# Side-chain swaps in a nanobody against a Pseudomonadota toxin

The target was a toxin from Pseudomonadota.

Target sequence: MPGFRLTPDAQTDLIEIRRFTIRQWSKAQSQKYLSELQQTIRLLAETPSLGKSRPDVGPNVLSFPCSSHVIYYVVYEQQLVVFGVLHKRMVPFNHLTVREAF

Starting nanobody, numbered sequentially: QVQLVETGGGSVQAGDSLTLSCAASERLLDIYVMGWYRQVPGKEREPVAALSIILGRKNYADSVEGRFTISRDNAKNTMYLRMSSLKPEDTAVYYCAARSRLSGENRYAYWGQGTQVTVSS

Predicted complex (target, then binder):
Amino acid sequence: MPGFRLTPDAQTDLIEIRRFTIRQWSKAQSQKYLSELQQTIRLLAETPSLGKSRPDVGPNVLSFPCSSHVIYYVVYEQQLVVFGVLHKRMVPFNHLTVREAF
Amino acid sequence: QVQLVETGGGSVQAGDSLTLSCAASERLLDIYVMGWYRQVPGKEREPVAALSIILGRKNYADSVEGRFTISRDNAKNTMYLRMSSLKPEDTAVYYCAARSRLSGENRYAYWGQGTQVTVSS
Repeated sequence: MPGFRLTPDAQTDLIEIRRFTIRQWSKAQSQKYLSELQQTIRLLAETPSLGKSRPDVGPNVLSFPCSSHVIYYVVYEQQLVVFGVLHKRMVPFNHLTVREAF
Repeated sequence: QVQLVETGGGSVQAGDSLTLSCAASERLLDIYVMGWYRQVPGKEREPVAALSIILGRKNYADSVEGRFTISRDNAKNTMYLRMSSLKPEDTAVYYCAARSRLSGENRYAYWGQGTQVTVSS
């Protein structure tokens, strides 16, 4: 069964989401929200084709919405690699391309 | 731990082409950006080209865009820089670099030893 990995930037995205949701809601509601994101990532690892192709971000990039966020990933060497988790109102090109540049 | 070895440097004439290679000692699953930098003696290293290993996105310095092409052969664990329409100002030591994933410390940058490229008019 293929597994998944989070890039360091994607891990930071989840940390920032946790901080924001604890501040805006509660610790319990934040954990529930993060559990939904993590469950969605596990689903995508089993069935990567569920995502929408995002050539505007890069070749082979896929995205999948989860609540107020969008999960950005690729399949690389038989693994799902999540490289970003952005709020749905963010423009992905503006935020994701700087992570992979100089 | 990743070790990078550059090959392919040399002396050529203006207008010629040259391909640099960067062989990595390990599988690149934990390295998500590789790239090329160059340095003229007495100046700081400057970026030339970068490749997202997992995304395939390529970026180039303005001074080389349209002339240089970065690519990767996953089977050989090797990255390439094809340099065409070379100019004397491309003369430099070219370095391969990689960034790996590590928690908490900025120790993910690995550098090769460099390879000299000399372009004569």

Every structure and effect described here was computed rather than measured.

## Step 1: leucine 55 to lysine

The binder's Leu55, in CDR2, had no assignable contacts, because the starting template could not be placed reliably on the toxin. The swap was predicted to impair binding. Placement stayed uncertain, so no contact explained the loss.

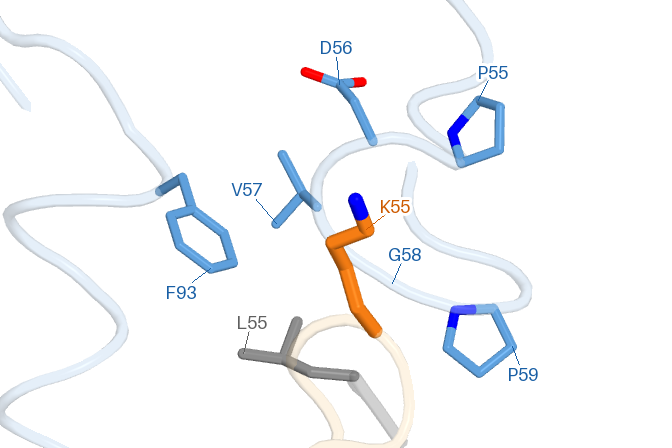
Leucine 55 to lysine near target Asp56, Val57 and Phe93, with the old side chain gray, the new one orange and target residues blue. Only one of the repeated predictions is pictured each time, with dashes for its possible hydrogen bonds; some don't hold up in repeat predictions, and the text doesn't count them.

## Step 2: alanine 50 to tryptophan, asparagine 59 to phenylalanine

These binder CDR2 residues also lacked known partners. With aromatic rings at both, predicted affinity fell. The complex remained unresolved, and neither swap could be singled out.

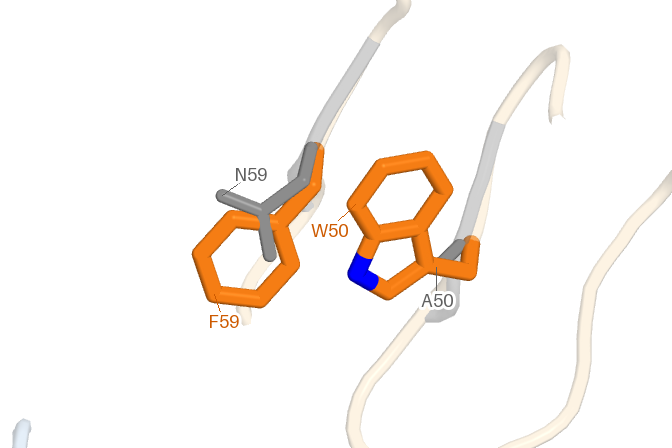
Alanine 50 to tryptophan and asparagine 59 to phenylalanine, with no target residue close enough to draw.

## Step 3: isoleucine 54 to aspartate

This swap put a negative charge at the binder's hydrophobic Ile54, another CDR2 residue without defined contacts. The variant was expected to be a weaker binder. No dependable arrangement emerged to show why, and the starting design remained the template.

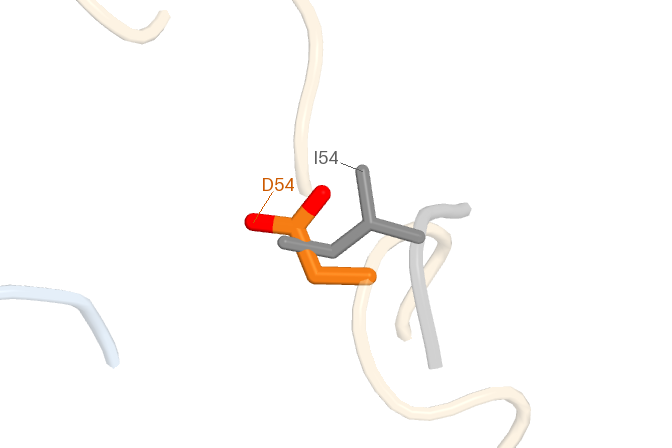
Isoleucine 54 to aspartate, with no target residue within drawing range.

## Step 4: arginine 101 to leucine, glycine 104 to proline

Neither of these binder CDR3 residues had an established partner. Together the swaps were predicted to improve binding, and the variant became the template.

The nanobody now had a defined position, with Leu101 against target Arg5, Thr7 and Val81, and Pro104 grazing target Pro8. Removing a positive charge near target Arg5 may have helped, as may stiffening the loop with proline.

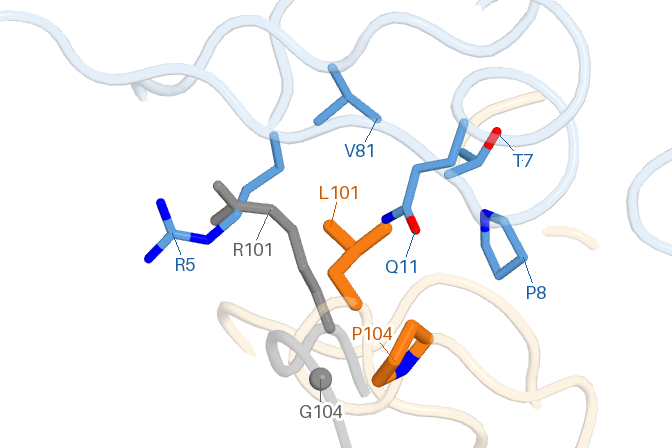
Arginine 101 to leucine and glycine 104 to proline beside target Arg5, Thr7, Pro8 and Val81.

## Step 5: alanine 50 to tryptophan

The binder's Ala50 now rested against the target's last residue, Phe102. Predicted affinity fell with this swap alone.

Tryptophan still met that ring, and binder Val33 and Tyr37 joined it. However, binder Asn59 lost target Ala101, and binder Arg99 lost its hydrogen bond to the target Phe102 backbone. The extra bulk probably displaced the toxin's tail.

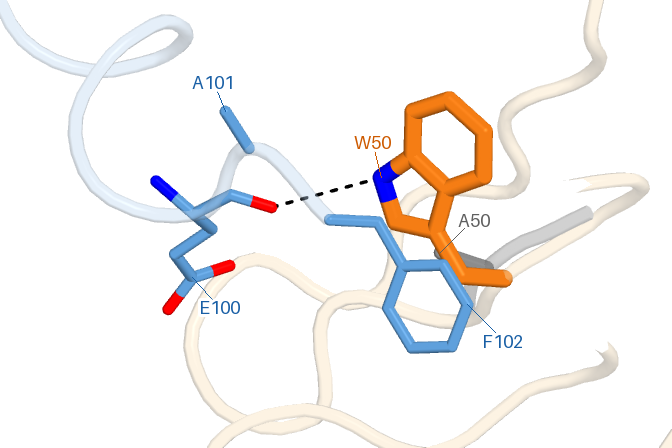
Alanine 50 to tryptophan beside target Glu100, Ala101 and Phe102.

## Step 6: serine 52 to tyrosine

In CDR2, the binder's Ser52 lay against target Glu100. The tyrosine variant was expected to be a much weaker binder. It could no longer be placed with confidence, suggesting too little room for a ring here.

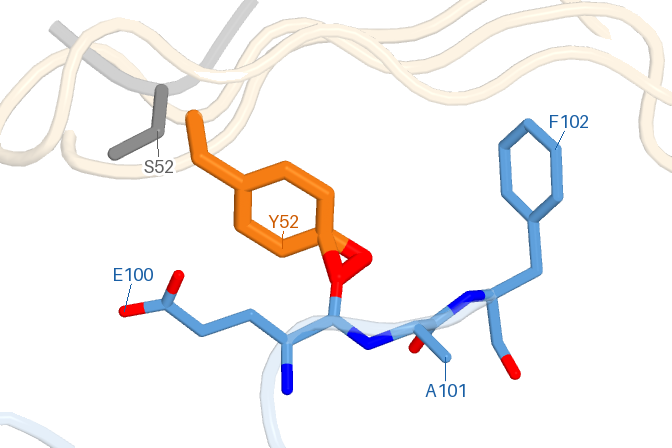
Serine 52 to tyrosine near target Glu100, Ala101 and Phe102.

## Step 7: leucine 28 to valine, isoleucine 31 to tryptophan, leucine 55 to phenylalanine

In the binder's CDR1, Leu28 had no consistent partner and Ile31 brushed target Tyr76. Binder Leu55 touched target Phe83 and Glu100. The combination was predicted to impair binding, and the complex became uncertain. Crowding by either new ring was plausible, but the swaps could not be separated.

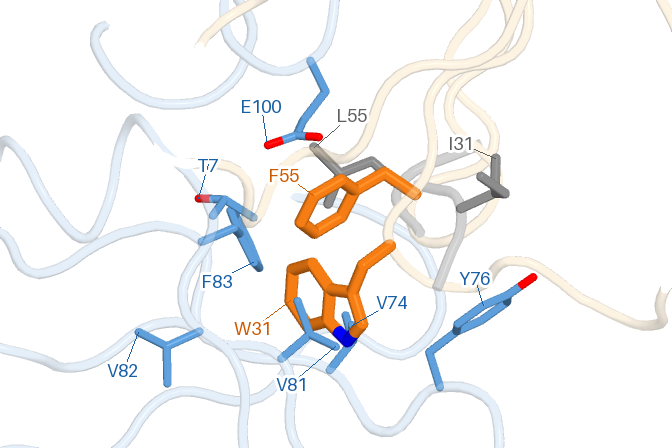
Leucine 55 to phenylalanine and isoleucine 31 to tryptophan, overlaid on the template's pose near target Tyr76, Phe83 and Glu100.

## Step 8: leucine 55 to threonine

Here the binder's Leu55, against target Phe83 and Glu100, was changed alone. Predicted affinity rose, and threonine entered the template.

Thr55 kept both partners, added target Val61 and Val74, and hydrogen-bonded to target Glu100. Its backbone, like that of binder Ile54, also bonded to target Asn60. A shorter side chain offering both a methyl and a hydroxyl probably let CDR2 settle closer to this partly polar surface.

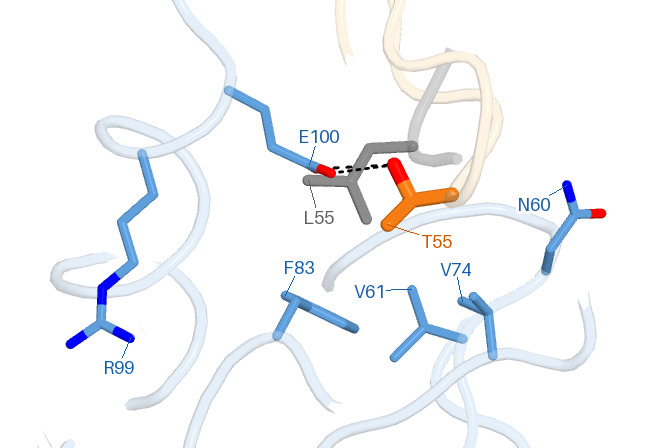
Leucine 55 to threonine among target Asn60, Val61, Val74, Phe83 and Glu100.

## Step 9: glycine 56 to leucine, arginine 99 to lysine, glutamate 105 to threonine

The binder's Gly56, in CDR2, skimmed target Pro59 and Asn60. In CDR3, binder Arg99 hydrogen-bonded to the backbone of target Arg99 and Ala101, while Glu105 had no regular partner. The triple variant was expected to be a stronger binder and was carried forward.

Leu56 leaned on target Pro59, Lys99 kept the bond to target Ala101, and Thr105 just reached target Pro8. Binder Tyr32 gained target Thr7 and Glu100, although binder Thr55 lost target Asn60 and Val74. Added nonpolar contact may have outweighed those losses, but no swap was isolated.

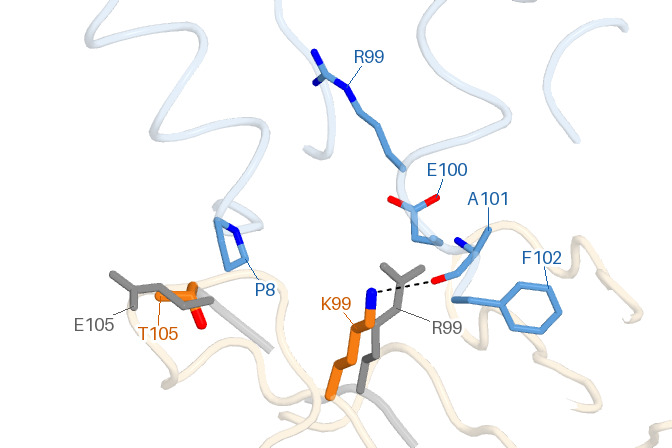
Arginine 99 to lysine and glutamate 105 to threonine with target Pro8, Arg99, Glu100 and Ala101.

## Step 10: leucine 101 to glutamine

The binder's Leu101 sat against target Thr7. With glutamine there, predicted affinity fell sharply.

Gln101 hydrogen-bonded to target Arg5 and touched Pro8 in place of Thr7. Elsewhere, losses included binder Asn106's hydrogen bond to target Asp9 and binder Ile54's contact with target Val74. Leucine's nonpolar surface seemed to seat CDR3 in a way that the new polar bond could not.

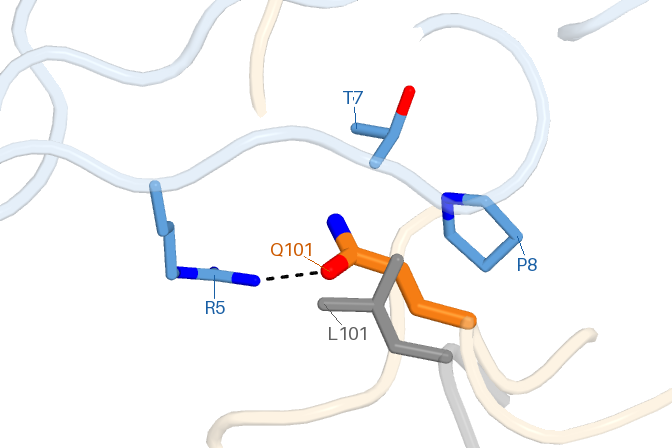
Leucine 101 to glutamine near target Arg5, Thr7 and Pro8.

## Step 11: tyrosine 32 to asparagine, isoleucine 54 to tyrosine, arginine 57 to phenylalanine

The binder's Tyr32, in CDR1, spanned target Thr7, Pro8 and Glu100. Binder Ile54 touched target Val74, Tyr76, Phe83 and Glu100, with a backbone bond to Asn60. Binder Arg57, also in CDR2, hydrogen-bonded to the target Val57 backbone and lay along Thr97.

The swaps were predicted to impair binding severely. No reliable complex remained, perhaps because three well-connected residues changed at once.

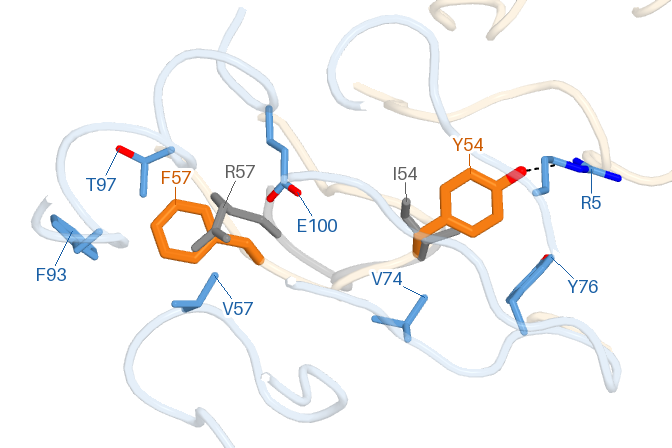
Isoleucine 54 to tyrosine and arginine 57 to phenylalanine near target Val57, Val74, Tyr76 and Thr97.

## Step 12: isoleucine 54 to tyrosine, arginine 57 to methionine

Again, binder Ile54 started on the patch around target Val74 and Phe83, and binder Arg57 beside target Val57 and Thr97. This pair was expected to make a far weaker binder.

Tyr54 gained target Val81 but lost Phe83 and Glu100. Met57 touched target Val57, Thr97 and Glu100, but lacked arginine's hydrogen bond. An oversized ring, the missing bond or both could have been responsible.

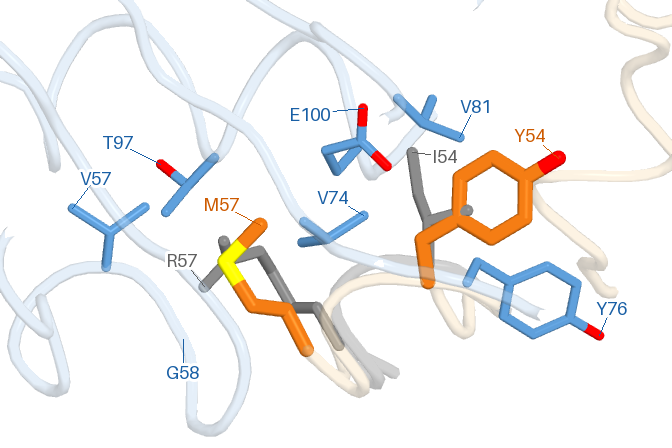
Isoleucine 54 to tyrosine and arginine 57 to methionine with target Val57, Val74, Tyr76, Val81 and Thr97.

## Step 13: tyrosine 32 to histidine

The binder's Tyr32 bridged target Thr7 and Pro8 on one side and Glu100 on the other. Histidine lowered predicted affinity.

His32 hydrogen-bonded to target Glu100 but reached neither of the other two, and binder Leu101 also lost target Thr7. Tyrosine's greater reach may have helped hold both regions.

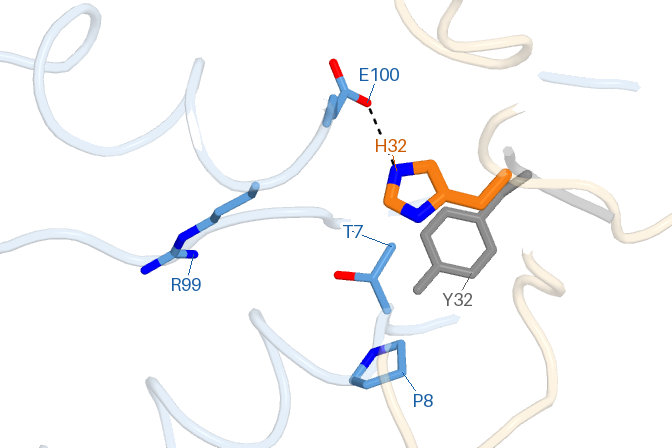
Tyrosine 32 to histidine with target Thr7, Pro8 and Glu100.

## Step 14: leucine 101 to glutamate, leucine 102 to tyrosine, tyrosine 108 to aspartate

In the binder's CDR3, Leu101 touched target Thr7, Leu102 grazed target Arg5, and Tyr108 lay against target Phe102. Predicted affinity dropped steeply, and the nanobody's placement became unclear. Putting charges at two packing positions was a likely cause, though each swap's share was unknown.

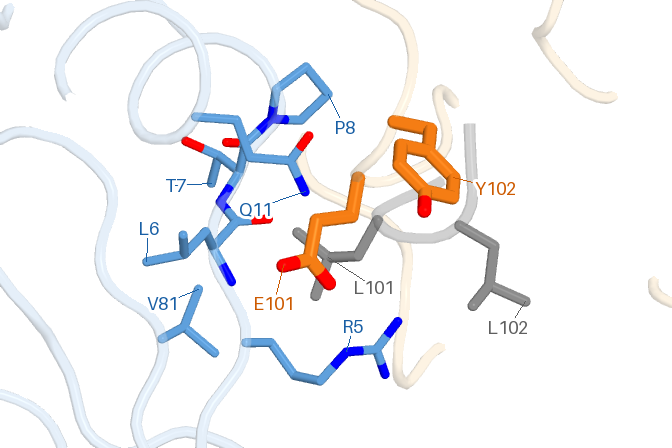
Leucine 101 to glutamate and leucine 102 to tyrosine, overlaid on the template's pose near target Arg5, Thr7 and Val81.

## Step 15: tyrosine 108 to arginine

This time only the binder's Tyr108, the partner of target Phe102, was replaced. The swap was predicted to impair binding.

Arg108 found no lasting contact. Target Phe102 left binder Pro47 and Ala50 for Val33 and Tyr37, suggesting that the tyrosine ring had helped keep the tail in place.

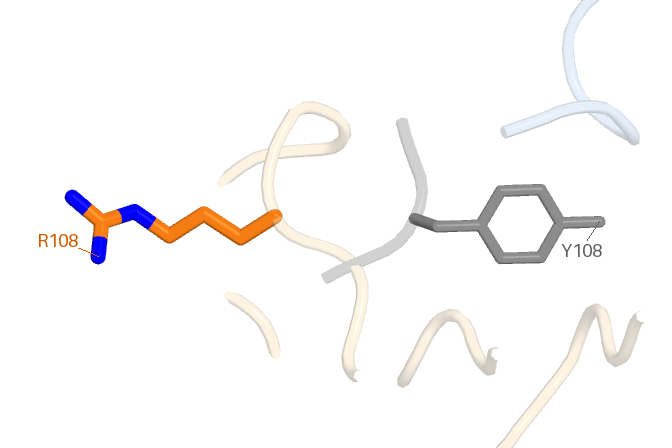
Tyrosine 108 to arginine, with no target residue near enough to show.

## Step 16: tyrosine 32 to phenylalanine

This swap removed just the hydroxyl from the binder's Tyr32, which touched target Thr7, Pro8 and Glu100. A weaker binder was expected.

Phe32 kept all three partners, so the contacts did not explain the result. The hydroxyl may have suited the polar surroundings, meaning that ring size alone was not enough.

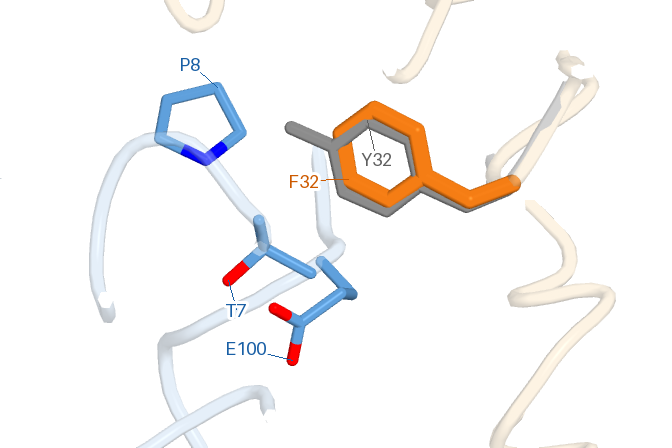
Tyrosine 32 to phenylalanine with target Thr7, Pro8 and Glu100.

## Step 17: isoleucine 53 to leucine

The binder's Ile53, in CDR2, rested on target Tyr76. Leucine was predicted to improve binding and joined the template.

It kept that contact, while the backbone of binder Ile31 gained a hydrogen bond to the same tyrosine. Moving the side chain's branch point outward may have let CDR1 approach more closely.

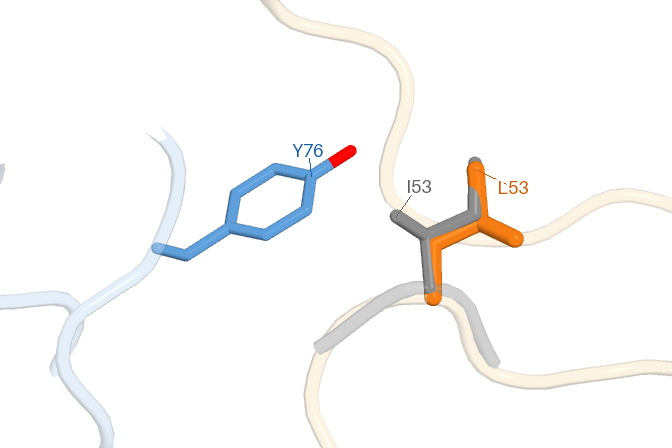
Isoleucine 53 to leucine beside target Tyr76.

## Step 18: leucine 29 to serine, isoleucine 54 to leucine

In CDR1, the binder's Leu29 only brushed target Tyr76 and Glu77. Binder Ile54 still touched target Val74, Tyr76, Phe83 and Glu100 and bonded to Asn60. Predicted affinity rose, and both swaps were kept.

Ser29 settled against target Glu77. Leu54 exchanged target Phe83 for Val81 and lost the Asn60 bond. A small polar residue beside the glutamate, or a better aliphatic fit, could have accounted for the gain.

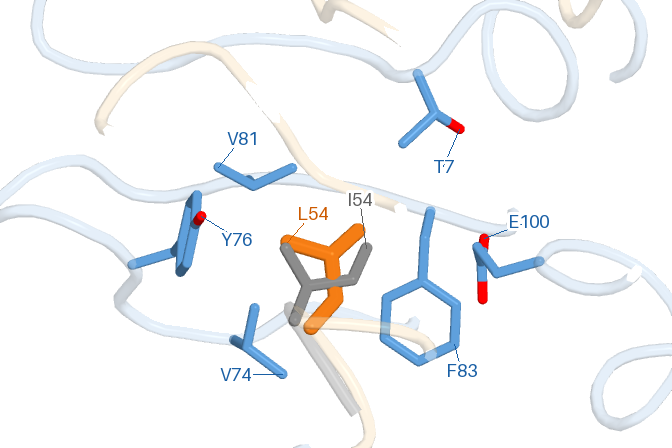
Isoleucine 54 to leucine among target Val74, Tyr76, Val81, Phe83 and Glu100.

## Step 19: serine 52 to glycine

The binder's Ser52 still lay against target Glu100. Removing its side chain left predicted affinity essentially unchanged, and the template kept serine.

Gly52 scarcely met target Glu100, but the backbones of binder Leu53 and Leu54 gained hydrogen bonds to it, while a few contacts elsewhere disappeared. Given the tyrosine result, smallness seemed to matter more here than the hydroxyl.

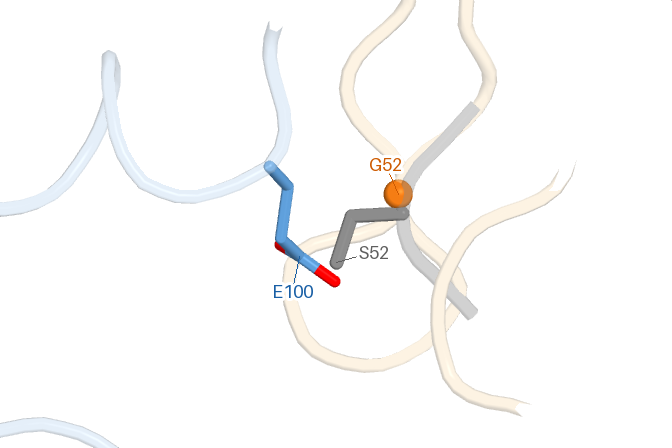
Serine 52 to glycine beside target Glu100.

## The resulting design

The best design was the template from step 18, which combined the swaps of steps 4, 8, 9, 17 and 18. It had a confidently modelled interface and was expected to be a far stronger binder than the start.

Final sequence: QVQLVETGGGSVQAGDSLTLSCAASERLSDIYVMGWYRQVPGKEREPVAALSLLTLRKNYADSVEGRFTISRDNAKNTMYLRMSSLKPEDTAVYYCAAKSLLSPTNRYAYWGQGTQVTVSS

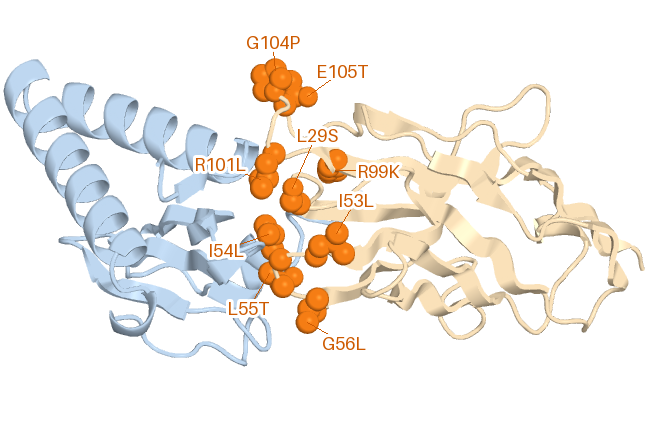
The final complex, with the target pale blue, the binder pale orange and side chains that differ from the start as orange spheres.

## What this target wants from a binder

The predictions favored medium-sized aliphatic residues against the toxin's strands: binder Leu53 on target Tyr76, Leu54 on target Val74, Tyr76 and Val81, and Leu101 on target Thr7 and Val81. Next to these, the shorter binder Thr55 suited target Val61 and Phe83.

Around the toxin's tail, Glu100 to Phe102, they favored small residues at binder positions 50 and 52 and tyrosines at 32 and 108. Polar links completed the modelled interface, joining binder Asp30 to target Arg5, binder Asn106 to target Asp9, binder Arg57 to the target Val57 backbone, and the CDR1 backbone to target Tyr76. None of these was tested alone.

The predictions argued against bulky rings at binder positions 50 and 52, glutamine at 101, arginine at 108, and even close substitutes for Tyr32. Tyrosine at 54 and glutamate at 101 also looked unfavorable, though both were seen only in combinations. At positions 32 and 101, a new hydrogen bond did not make up for the packing it displaced.